# Shaping a nanobody against a TraR/DksA family regulator

The target, a TraR/DksA family transcriptional regulator from Alphaproteobacteria: MTDTQAAKARLTAQLADLEGRLQRIEADLDEPHDPDSSERAVQMEDDDSLEGQAQIIAREIASTSRALDRIAAGDYGFCVQCGEAISEGRLEARPEAALCISCAKKV

The starting binder, a nanobody: QLQLVESGGGLVQAGGSMRLSCAASRNISVHPTGWHRQAPGKQRELVAKIFVEDIDYADSVKGRFTISRDNTKNTVYLQMNSLKVEDTAVYYCAASRGLTSPPYWGQGTQVTVSS

The site is mostly helical. Target Glu19, Glu26 and Asp30 supply negative charge, while Leu22, Ala54, Ala58, Ile61 and Ala62 offer nonpolar surface alongside Gln55, Arg59 and Arg66.

All structures and outcomes here are computed predictions, not experimental measurements. Numbering is sequential along each chain, and CDR1, CDR2 and CDR3 are the nanobody's binding loops.

## Across the binding loops

Trial 1. The starting binder has no reliable placement, so its Ser101 has no assignable contacts. Does p.Ser101Ala leave binding better or worse?

Prediction: Better, and this becomes the running best. Ala101 makes no lasting target contact, so contacts do not explain the gain.

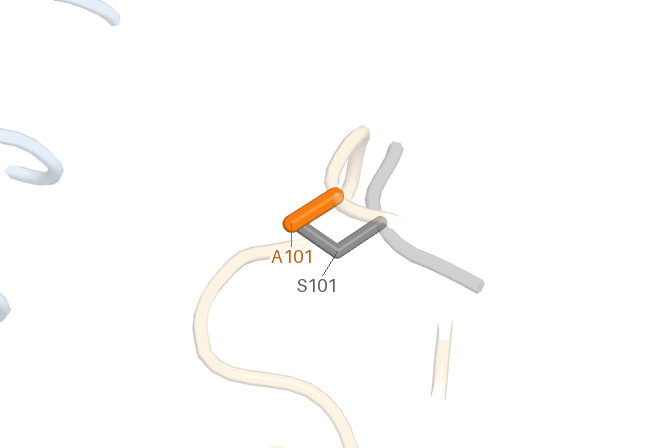
Close-up of p.Ser101Ala, old side chain gray and new orange, with no target residue (blue in other close-ups) near enough to draw. The close-ups each come from a single predicted structure, whose polar contacts are dashed; the description keeps to bonds found in a majority of the models.

Trial 2. Binder Arg26 forms a salt bridge with target Asp30, and binder Val52 rests on target Ala58 and Ala62. Would one expect p.Arg26Lys + p.Val52Met to weaken binding?

Prediction: No, better binding is expected, and both carry forward. Lys26 keeps the bridge, while Met52 also reaches target Arg59. Methionine's length may improve packing, though neither replacement is tested alone.

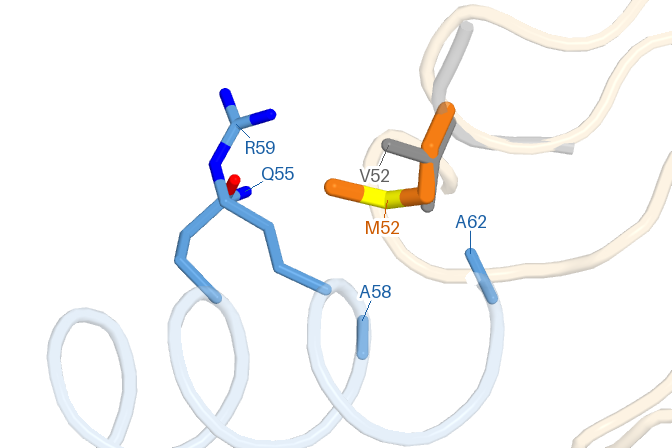
Binder p.Val52Met beside target Gln55, Ala58, Arg59 and Ala62.

## CDR1 and target Glu26

Trial 3. Binder Val30 nestles against target Leu22, Ala54, Gln55 and Ala58. Does p.Val30Thr affect binding?

Prediction: It doesn't appear to, and the running best stands. Similarly sized Thr30 gives up target Leu22 and hydrogen-bonds to target Glu26, while binder His31 loses its own bond there, plausibly an even trade.

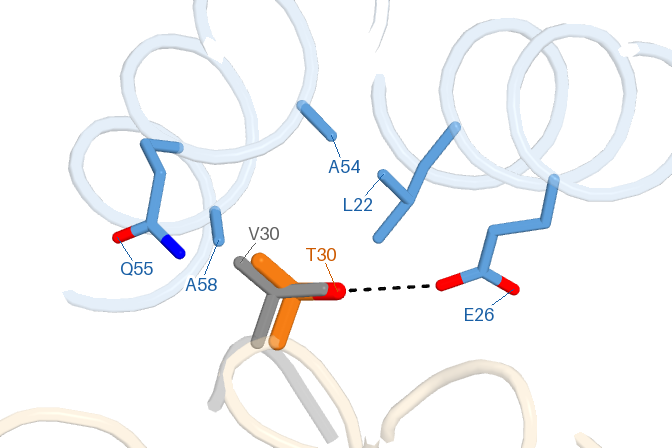
Binder p.Val30Thr among target Leu22, Glu26, Ala54, Gln55 and Ala58.

Trial 4. Beside Val30, binder His31 leans on target Glu26 and hydrogen-bonds to it. Could p.Val30Thr + p.His31Lys boost affinity?

Prediction: No, binding likely falls. Both new residues engage target Glu26, Lys31 through a salt bridge. However, binder Leu99 leaves target Ile61 and binder Thr100 loses its hydrogen bond to target Glu19, which may outweigh the gain.

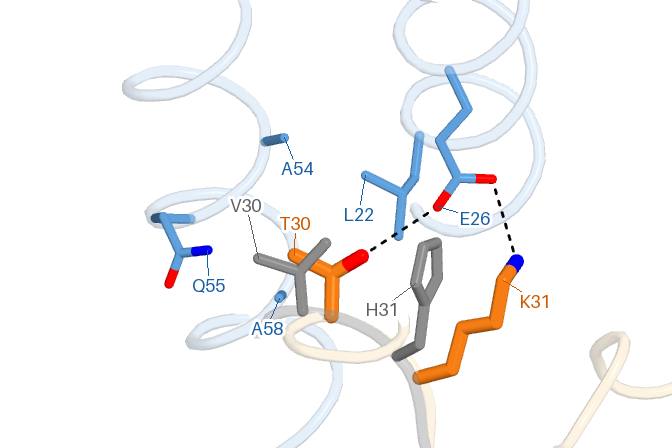
Binder p.Val30Thr + p.His31Lys near target Leu22, Glu26 and Gln55.

Trial 5. Unlike Val30 and His31, binder Thr33 has no persistent target contact. Is binding better or worse with p.Val30Thr + p.His31Lys + p.Thr33Val?

Prediction: Worse. Lys31 pairs with target Glu26, Thr30 makes no hydrogen bond, and the same CDR3 contacts disappear. Val33 finds no steady partner and apparently offers no rescue.

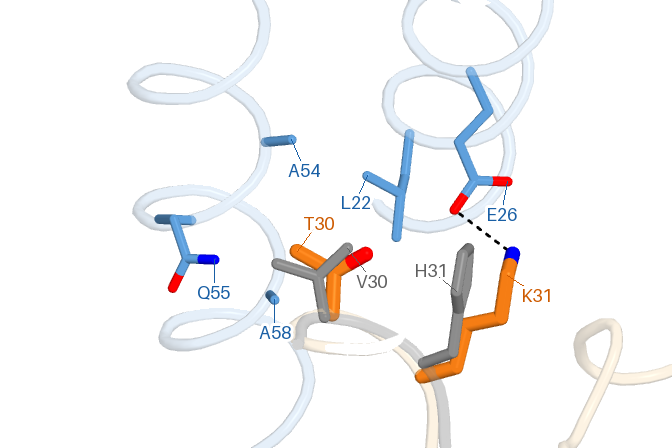
Binder p.Val30Thr + p.His31Lys facing target Glu26, Ala54 and Ala58.

Trial 6. Would p.His31Lys alone, replacing the histidine bonded to target Glu26, be expected to weaken binding?

Prediction: Yes, weaker binding is anticipated. The salt bridge forms, but binder Leu99 trades target Ile61 for Ala16, and binder Thr100 again loses target Glu19. With CDR1 otherwise unchanged, accommodating lysine seems to displace CDR3.

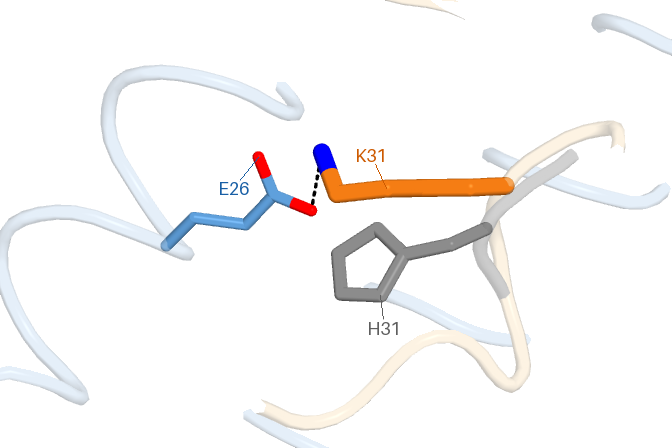
Binder p.His31Lys beside target Glu26.

## CDR1 and CDR2 along the Ala58 helix

Trial 7. Binder Lys26 pairs with target Asp30, while binder Val30 and Met52 flank target Ala58. Does p.Lys26Arg + p.Val30Ile + p.Met52Val affect binding?

Prediction: It seems to: binding weakens greatly, with no dependable pose. Only Ile30 separates this variant from the trial 1 design, which does dock, so its extra bulk may fit poorly in this version of the loop.

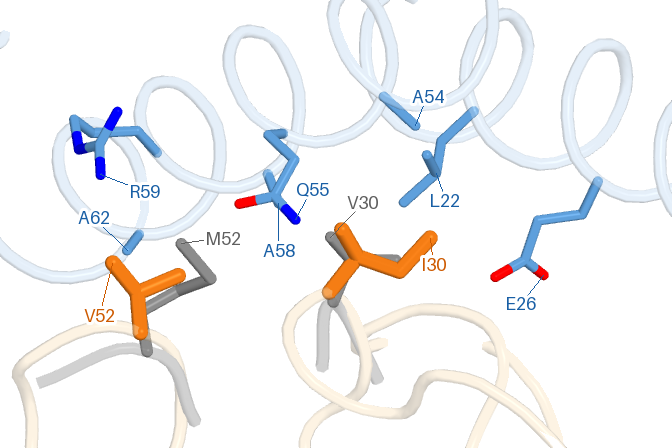
Binder p.Val30Ile + p.Met52Val near target Leu22, Ala58 and Arg59.

Trial 8. Binder Ser29 hydrogen-bonds to target Gln55, which binder Val30 also touches, and binder Asp54 forms a salt bridge with target Arg66. Could p.Ser29Asn + p.Val30Ala + p.Asp54Ser strengthen binding?

Prediction: No, it likely reduces binding sharply. The binder cannot be placed reliably. Lost packing and lost charge pairing may both contribute.

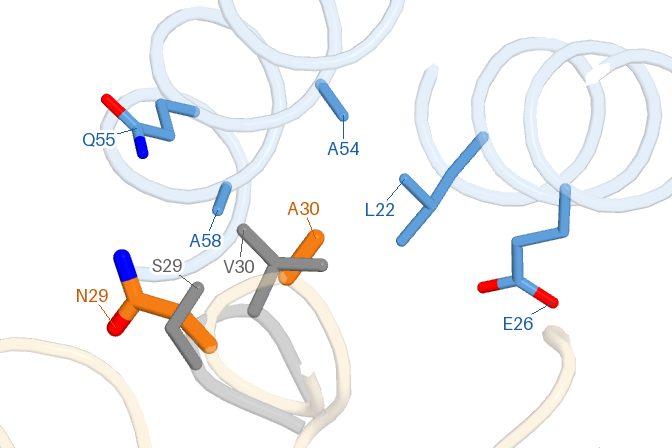
Binder p.Ser29Asn + p.Val30Ala near target Ala54, Gln55 and Ala58.

Trial 9. Binder Phe51 covers target Ala58, Ile61 and Ala62, while binder Asp54 holds target Arg66. Does p.Phe51Tyr + p.Asp54Leu leave the nanobody gripping the target more or less tightly than the running best?

Prediction: Far less tightly, with no convincing complex. Tyrosine may push a hydroxyl onto nonpolar surface, and leucine cannot form a salt bridge.

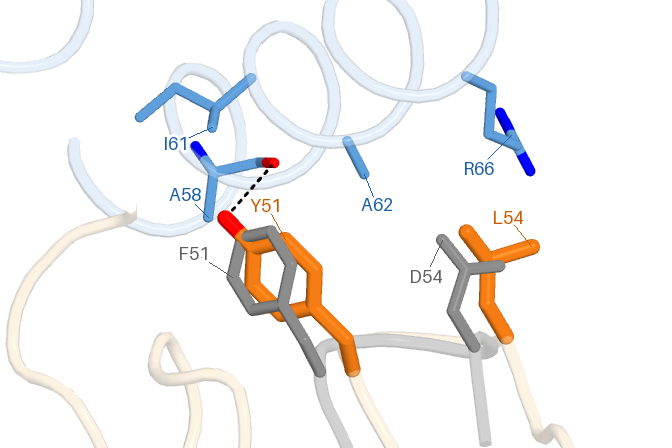
Binder p.Phe51Tyr + p.Asp54Leu beside target Ala58, Ile61, Ala62 and Arg66.

Trial 10. Binder Phe51, Met52 and Asp54 line the target from Ala58 to Arg66. Would one anticipate weaker binding from p.Phe51Tyr + p.Met52Ile + p.Asp54Lys?

Prediction: Yes, far weaker. No trustworthy pose emerges. Lys54 might repel target Arg66, but the replacements' effects cannot be separated.

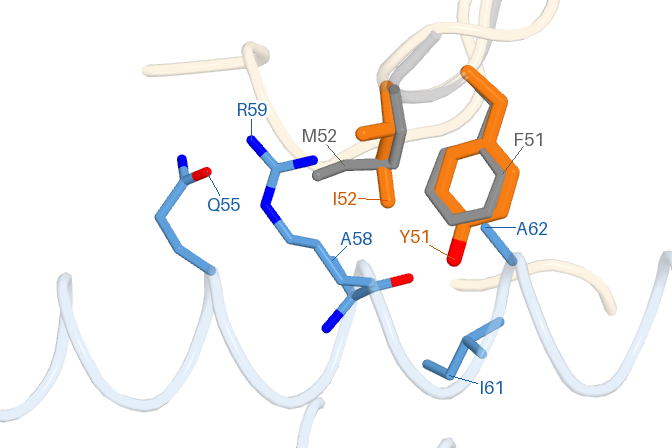
Binder p.Phe51Tyr + p.Met52Ile, overlaid on the earlier design's pose, near target Ala58, Arg59 and Ile61.

## CDR3 and CDR1 along the acidic stretch

Trial 11. Binder Leu99 touches target Ile61 and makes a backbone hydrogen bond with target Glu19. Does p.Leu99Tyr change binding?

Prediction: Apparently so: binding weakens. The backbone bond survives, but the Ile61 contact goes, as does binder Thr100's bond to target Glu19. The larger ring probably cannot sit where leucine does.

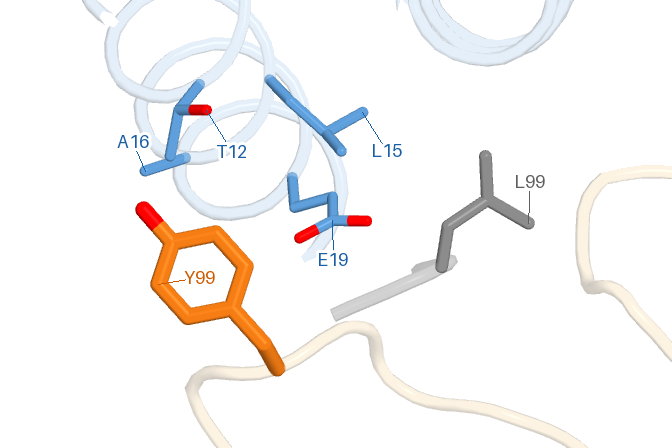
Binder p.Leu99Tyr, the old binder overlaid on the new pose, near target Thr12, Leu15, Ala16 and Glu19.

Trial 12. Binder Val30 sits between target Leu22 and Ala58, binder His31 bonds to target Glu26, and binder Ala101 has no regular partner. Could p.Val30Tyr + p.His31Leu + p.Ala101Glu raise affinity?

Prediction: No, binding likely drops steeply. The binder's placement becomes uncertain. Crowding, a lost hydrogen bond and added negative charge near an acidic surface are all possible causes.

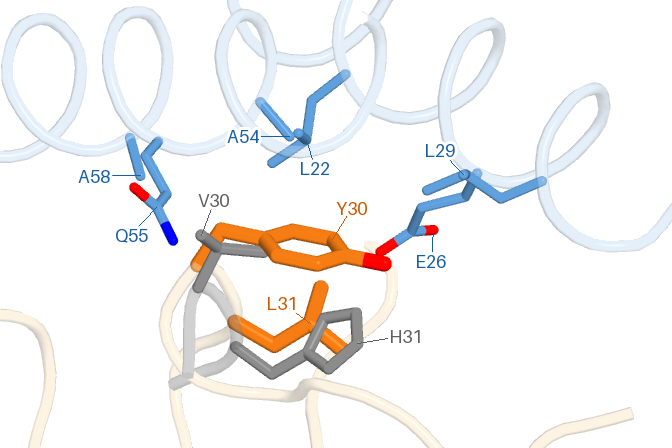
Binder p.Val30Tyr + p.His31Leu near target Leu22, Glu26 and Leu29.

Trial 13. Binder Thr100 hydrogen-bonds to target Glu19. Is binding better or worse after p.Thr100Asp?

Prediction: Worse. Asp100 only grazes Glu19, although binder Leu99 picks up target Leu15. Exchanging a hydrogen-bond donor for a carboxylate probably brings like charges together.

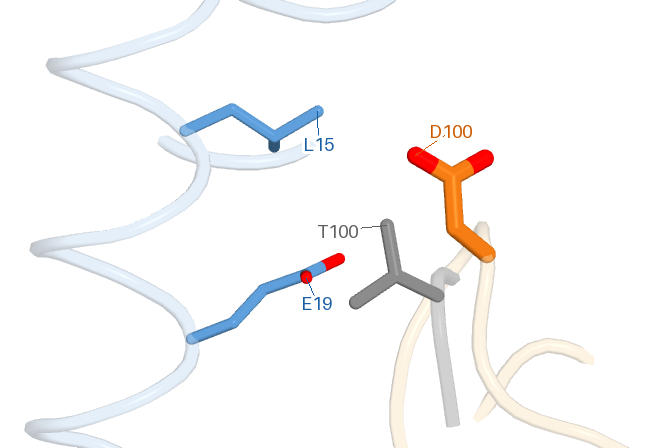
Binder p.Thr100Asp beside target Leu15 and Glu19.

Trial 14. Binder Val30 lies on the target's Ala58 patch, binder His31 bonds to target Glu26, and binder Pro32 makes no lasting contact. Would one expect p.Val30Thr + p.His31Lys + p.Pro32Leu to weaken binding?

Prediction: No, far better binding is expected, and all three join the running best. Thr30 hydrogen-bonds to target Glu26, and Lys31 bridges both target Glu26 and Asp30. Binder Arg97 gains packing against target Glu26 and Ala27, while binder Lys26 exchanges its salt bridge for packing on target Asp30.

Only Leu32 distinguishes this variant from trial 4, yet it has no steady target contact itself. Replacing rigid proline may let the loop position lysine without displacing CDR3.

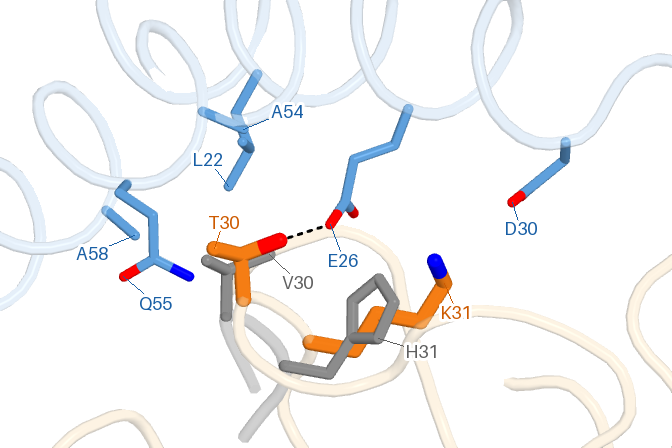
Binder p.Val30Thr + p.His31Lys near target Glu26, Asp30 and Ala58.

Trial 15. Binder Thr100 now lies against target Glu19 and hydrogen-bonds to it and to target Gln23. Does p.Thr100His affect binding?

Prediction: It seems to: binding weakens greatly. His100 holds no stable contact, binder Lys31 loses its bridge to target Asp30, and binder Arg97 stops packing against target Gln23 and Glu26. The ring may be too large for threonine's place.

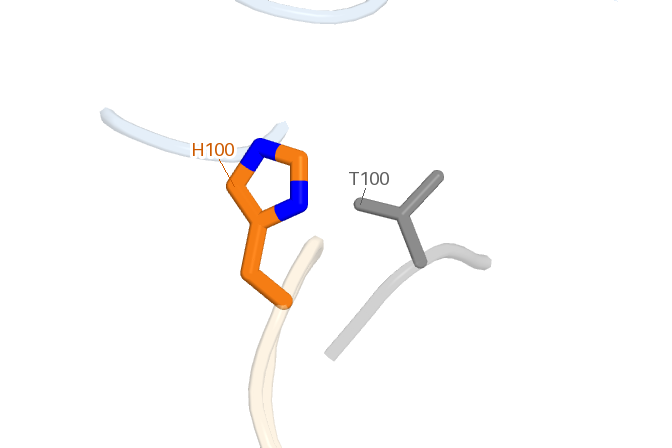
Binder p.Thr100His, the old binder overlaid on the new pose, with no target residue near enough to draw.

Trial 16. Binder Thr30 and Lys31 both engage target Glu26, and binder Ala101 now touches target Gln23. Could p.Thr30Phe + p.Lys31Leu + p.Ala101Thr boost affinity?

Prediction: No, it likely reduces binding severely. Phe30 meets target Leu22, Glu26 and Ala54, and Thr101 hydrogen-bonds to target Gln23, but Leu31 scarcely reaches Glu26. New polar contacts from binder Lys26, Asn27 and Arg97 apparently cannot offset losses that include Lys31's salt bridges.

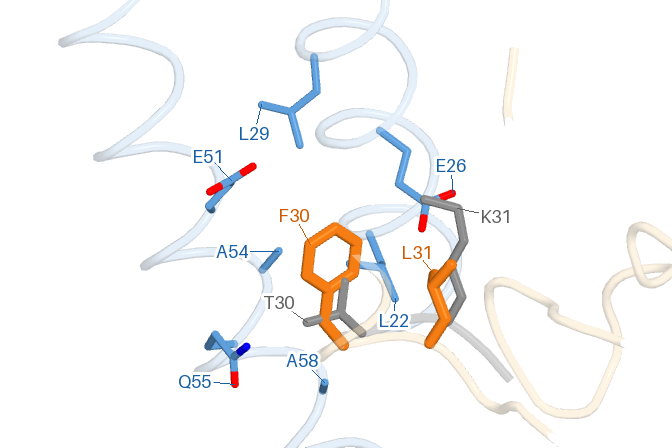
Binder p.Thr30Phe + p.Lys31Leu near target Leu22, Glu26 and Ala54.

Trial 17. Binder Gly98 just brushes target Glu19, Leu22 and Glu26, and binder Ala101 rests on target Gln23. Does p.Gly98Arg + p.Ala101Val leave binding better or worse?

Prediction: Far worse. Arg98 lies against target Glu19 and Gln23 without a salt bridge, Val101 loses contact, and binder Lys26 and Lys31 lose contacts with target Asp30. The added bulk may pry the loops away.

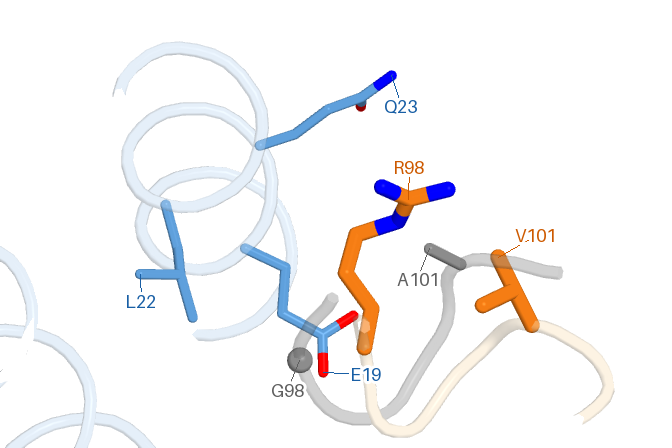
Binder p.Gly98Arg + p.Ala101Val beside target Glu19, Leu22 and Gln23.

## Both sides of the site

Trial 18. Binder Phe51 spans target Ala58, Ile61 and Ala62, while binder Gly98 skims the acidic stretch. Would one anticipate weaker binding with p.Phe51Met + p.Gly98Arg?

Prediction: Yes, much weaker. Met51 misses target Ala62. Arg98 hydrogen-bonds to target Gln23 and binder Glu53 pairs with target Arg59, but the same target Asp30 contacts vanish. That repetition suggests Arg98 contributes, though it is never tested alone.

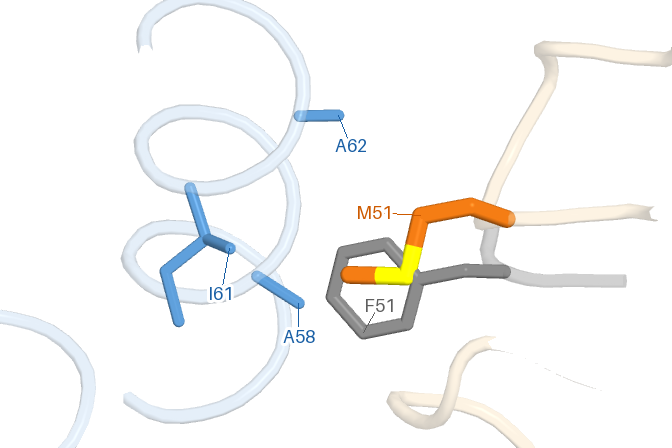
Binder p.Phe51Met beside target Ala58, Ile61 and Ala62.

Trial 19. Binder Thr30 bonds to target Glu26, binder Lys31 bridges target Glu26 and Asp30, and binder Ala101 touches target Gln23. Does p.Thr30Ile + p.Lys31Ser + p.Ala101Ser alter binding?

Prediction: It appears to: binding weakens greatly. Ile30 keeps the packing but cannot make the hydrogen bond, and neither serine holds the target. Binder Arg97 gains a salt bridge to target Glu26 but loses target Gln23 and Ala27. The thinner polar network around CDR1 is a plausible cause.

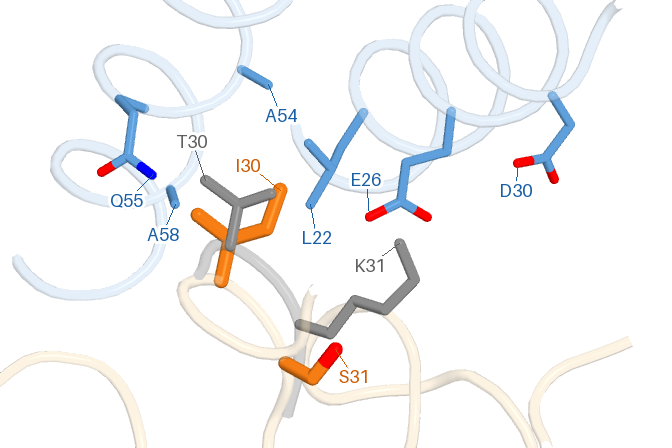
Binder p.Thr30Ile + p.Lys31Ser near target Glu26, Asp30 and Ala58.

## The whole interface

The overall best is the trial 14 design, predicted to bind far better than the start and modelled with a confident interface. It carries p.Arg26Lys + p.Val30Thr + p.His31Lys + p.Pro32Leu + p.Val52Met + p.Ser101Ala.

Its sequence: QLQLVESGGGLVQAGGSMRLSCAASKNISTKLTGWHRQAPGKQRELVAKIFMEDIDYADSVKGRFTISRDNTKNTVYLQMNSLKVEDTAVYYCAASRGLTAPPYWGQGTQVTVSS

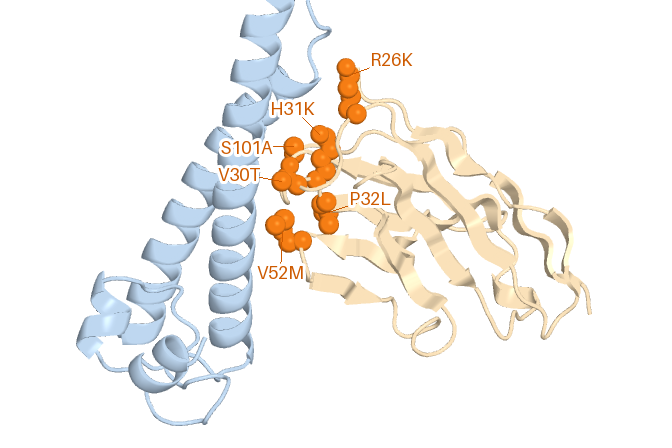
The final complex, target pale blue and binder pale orange, with side chains that differ from the start as orange spheres.

Opposite target Glu26 and Asp30, the predictions favor positive charges and hydrogen-bond donors: binder Lys26, Thr30, Lys31 and Arg97. Lys31 is favored only in the combination that also replaces Pro32 with leucine. Binder Thr100 supplies a compact donor for target Glu19 and Gln23, with small Ala101 beside it.

Over target Ala58, Ile61 and their neighbors, the predictions favor nonpolar side chains: binder Phe51, Met52 and Leu99. At the edges, binder Ser29 bonds to target Gln55, and acidic binder Asp54 pairs with target Arg66.

They disfavor tyrosine at binder position 99 and aspartate or histidine at 100. Less certainly, because the replacements come in groups, they also disfavor aromatic rings at 30, arginine at 98, and giving up Phe51 or Asp54.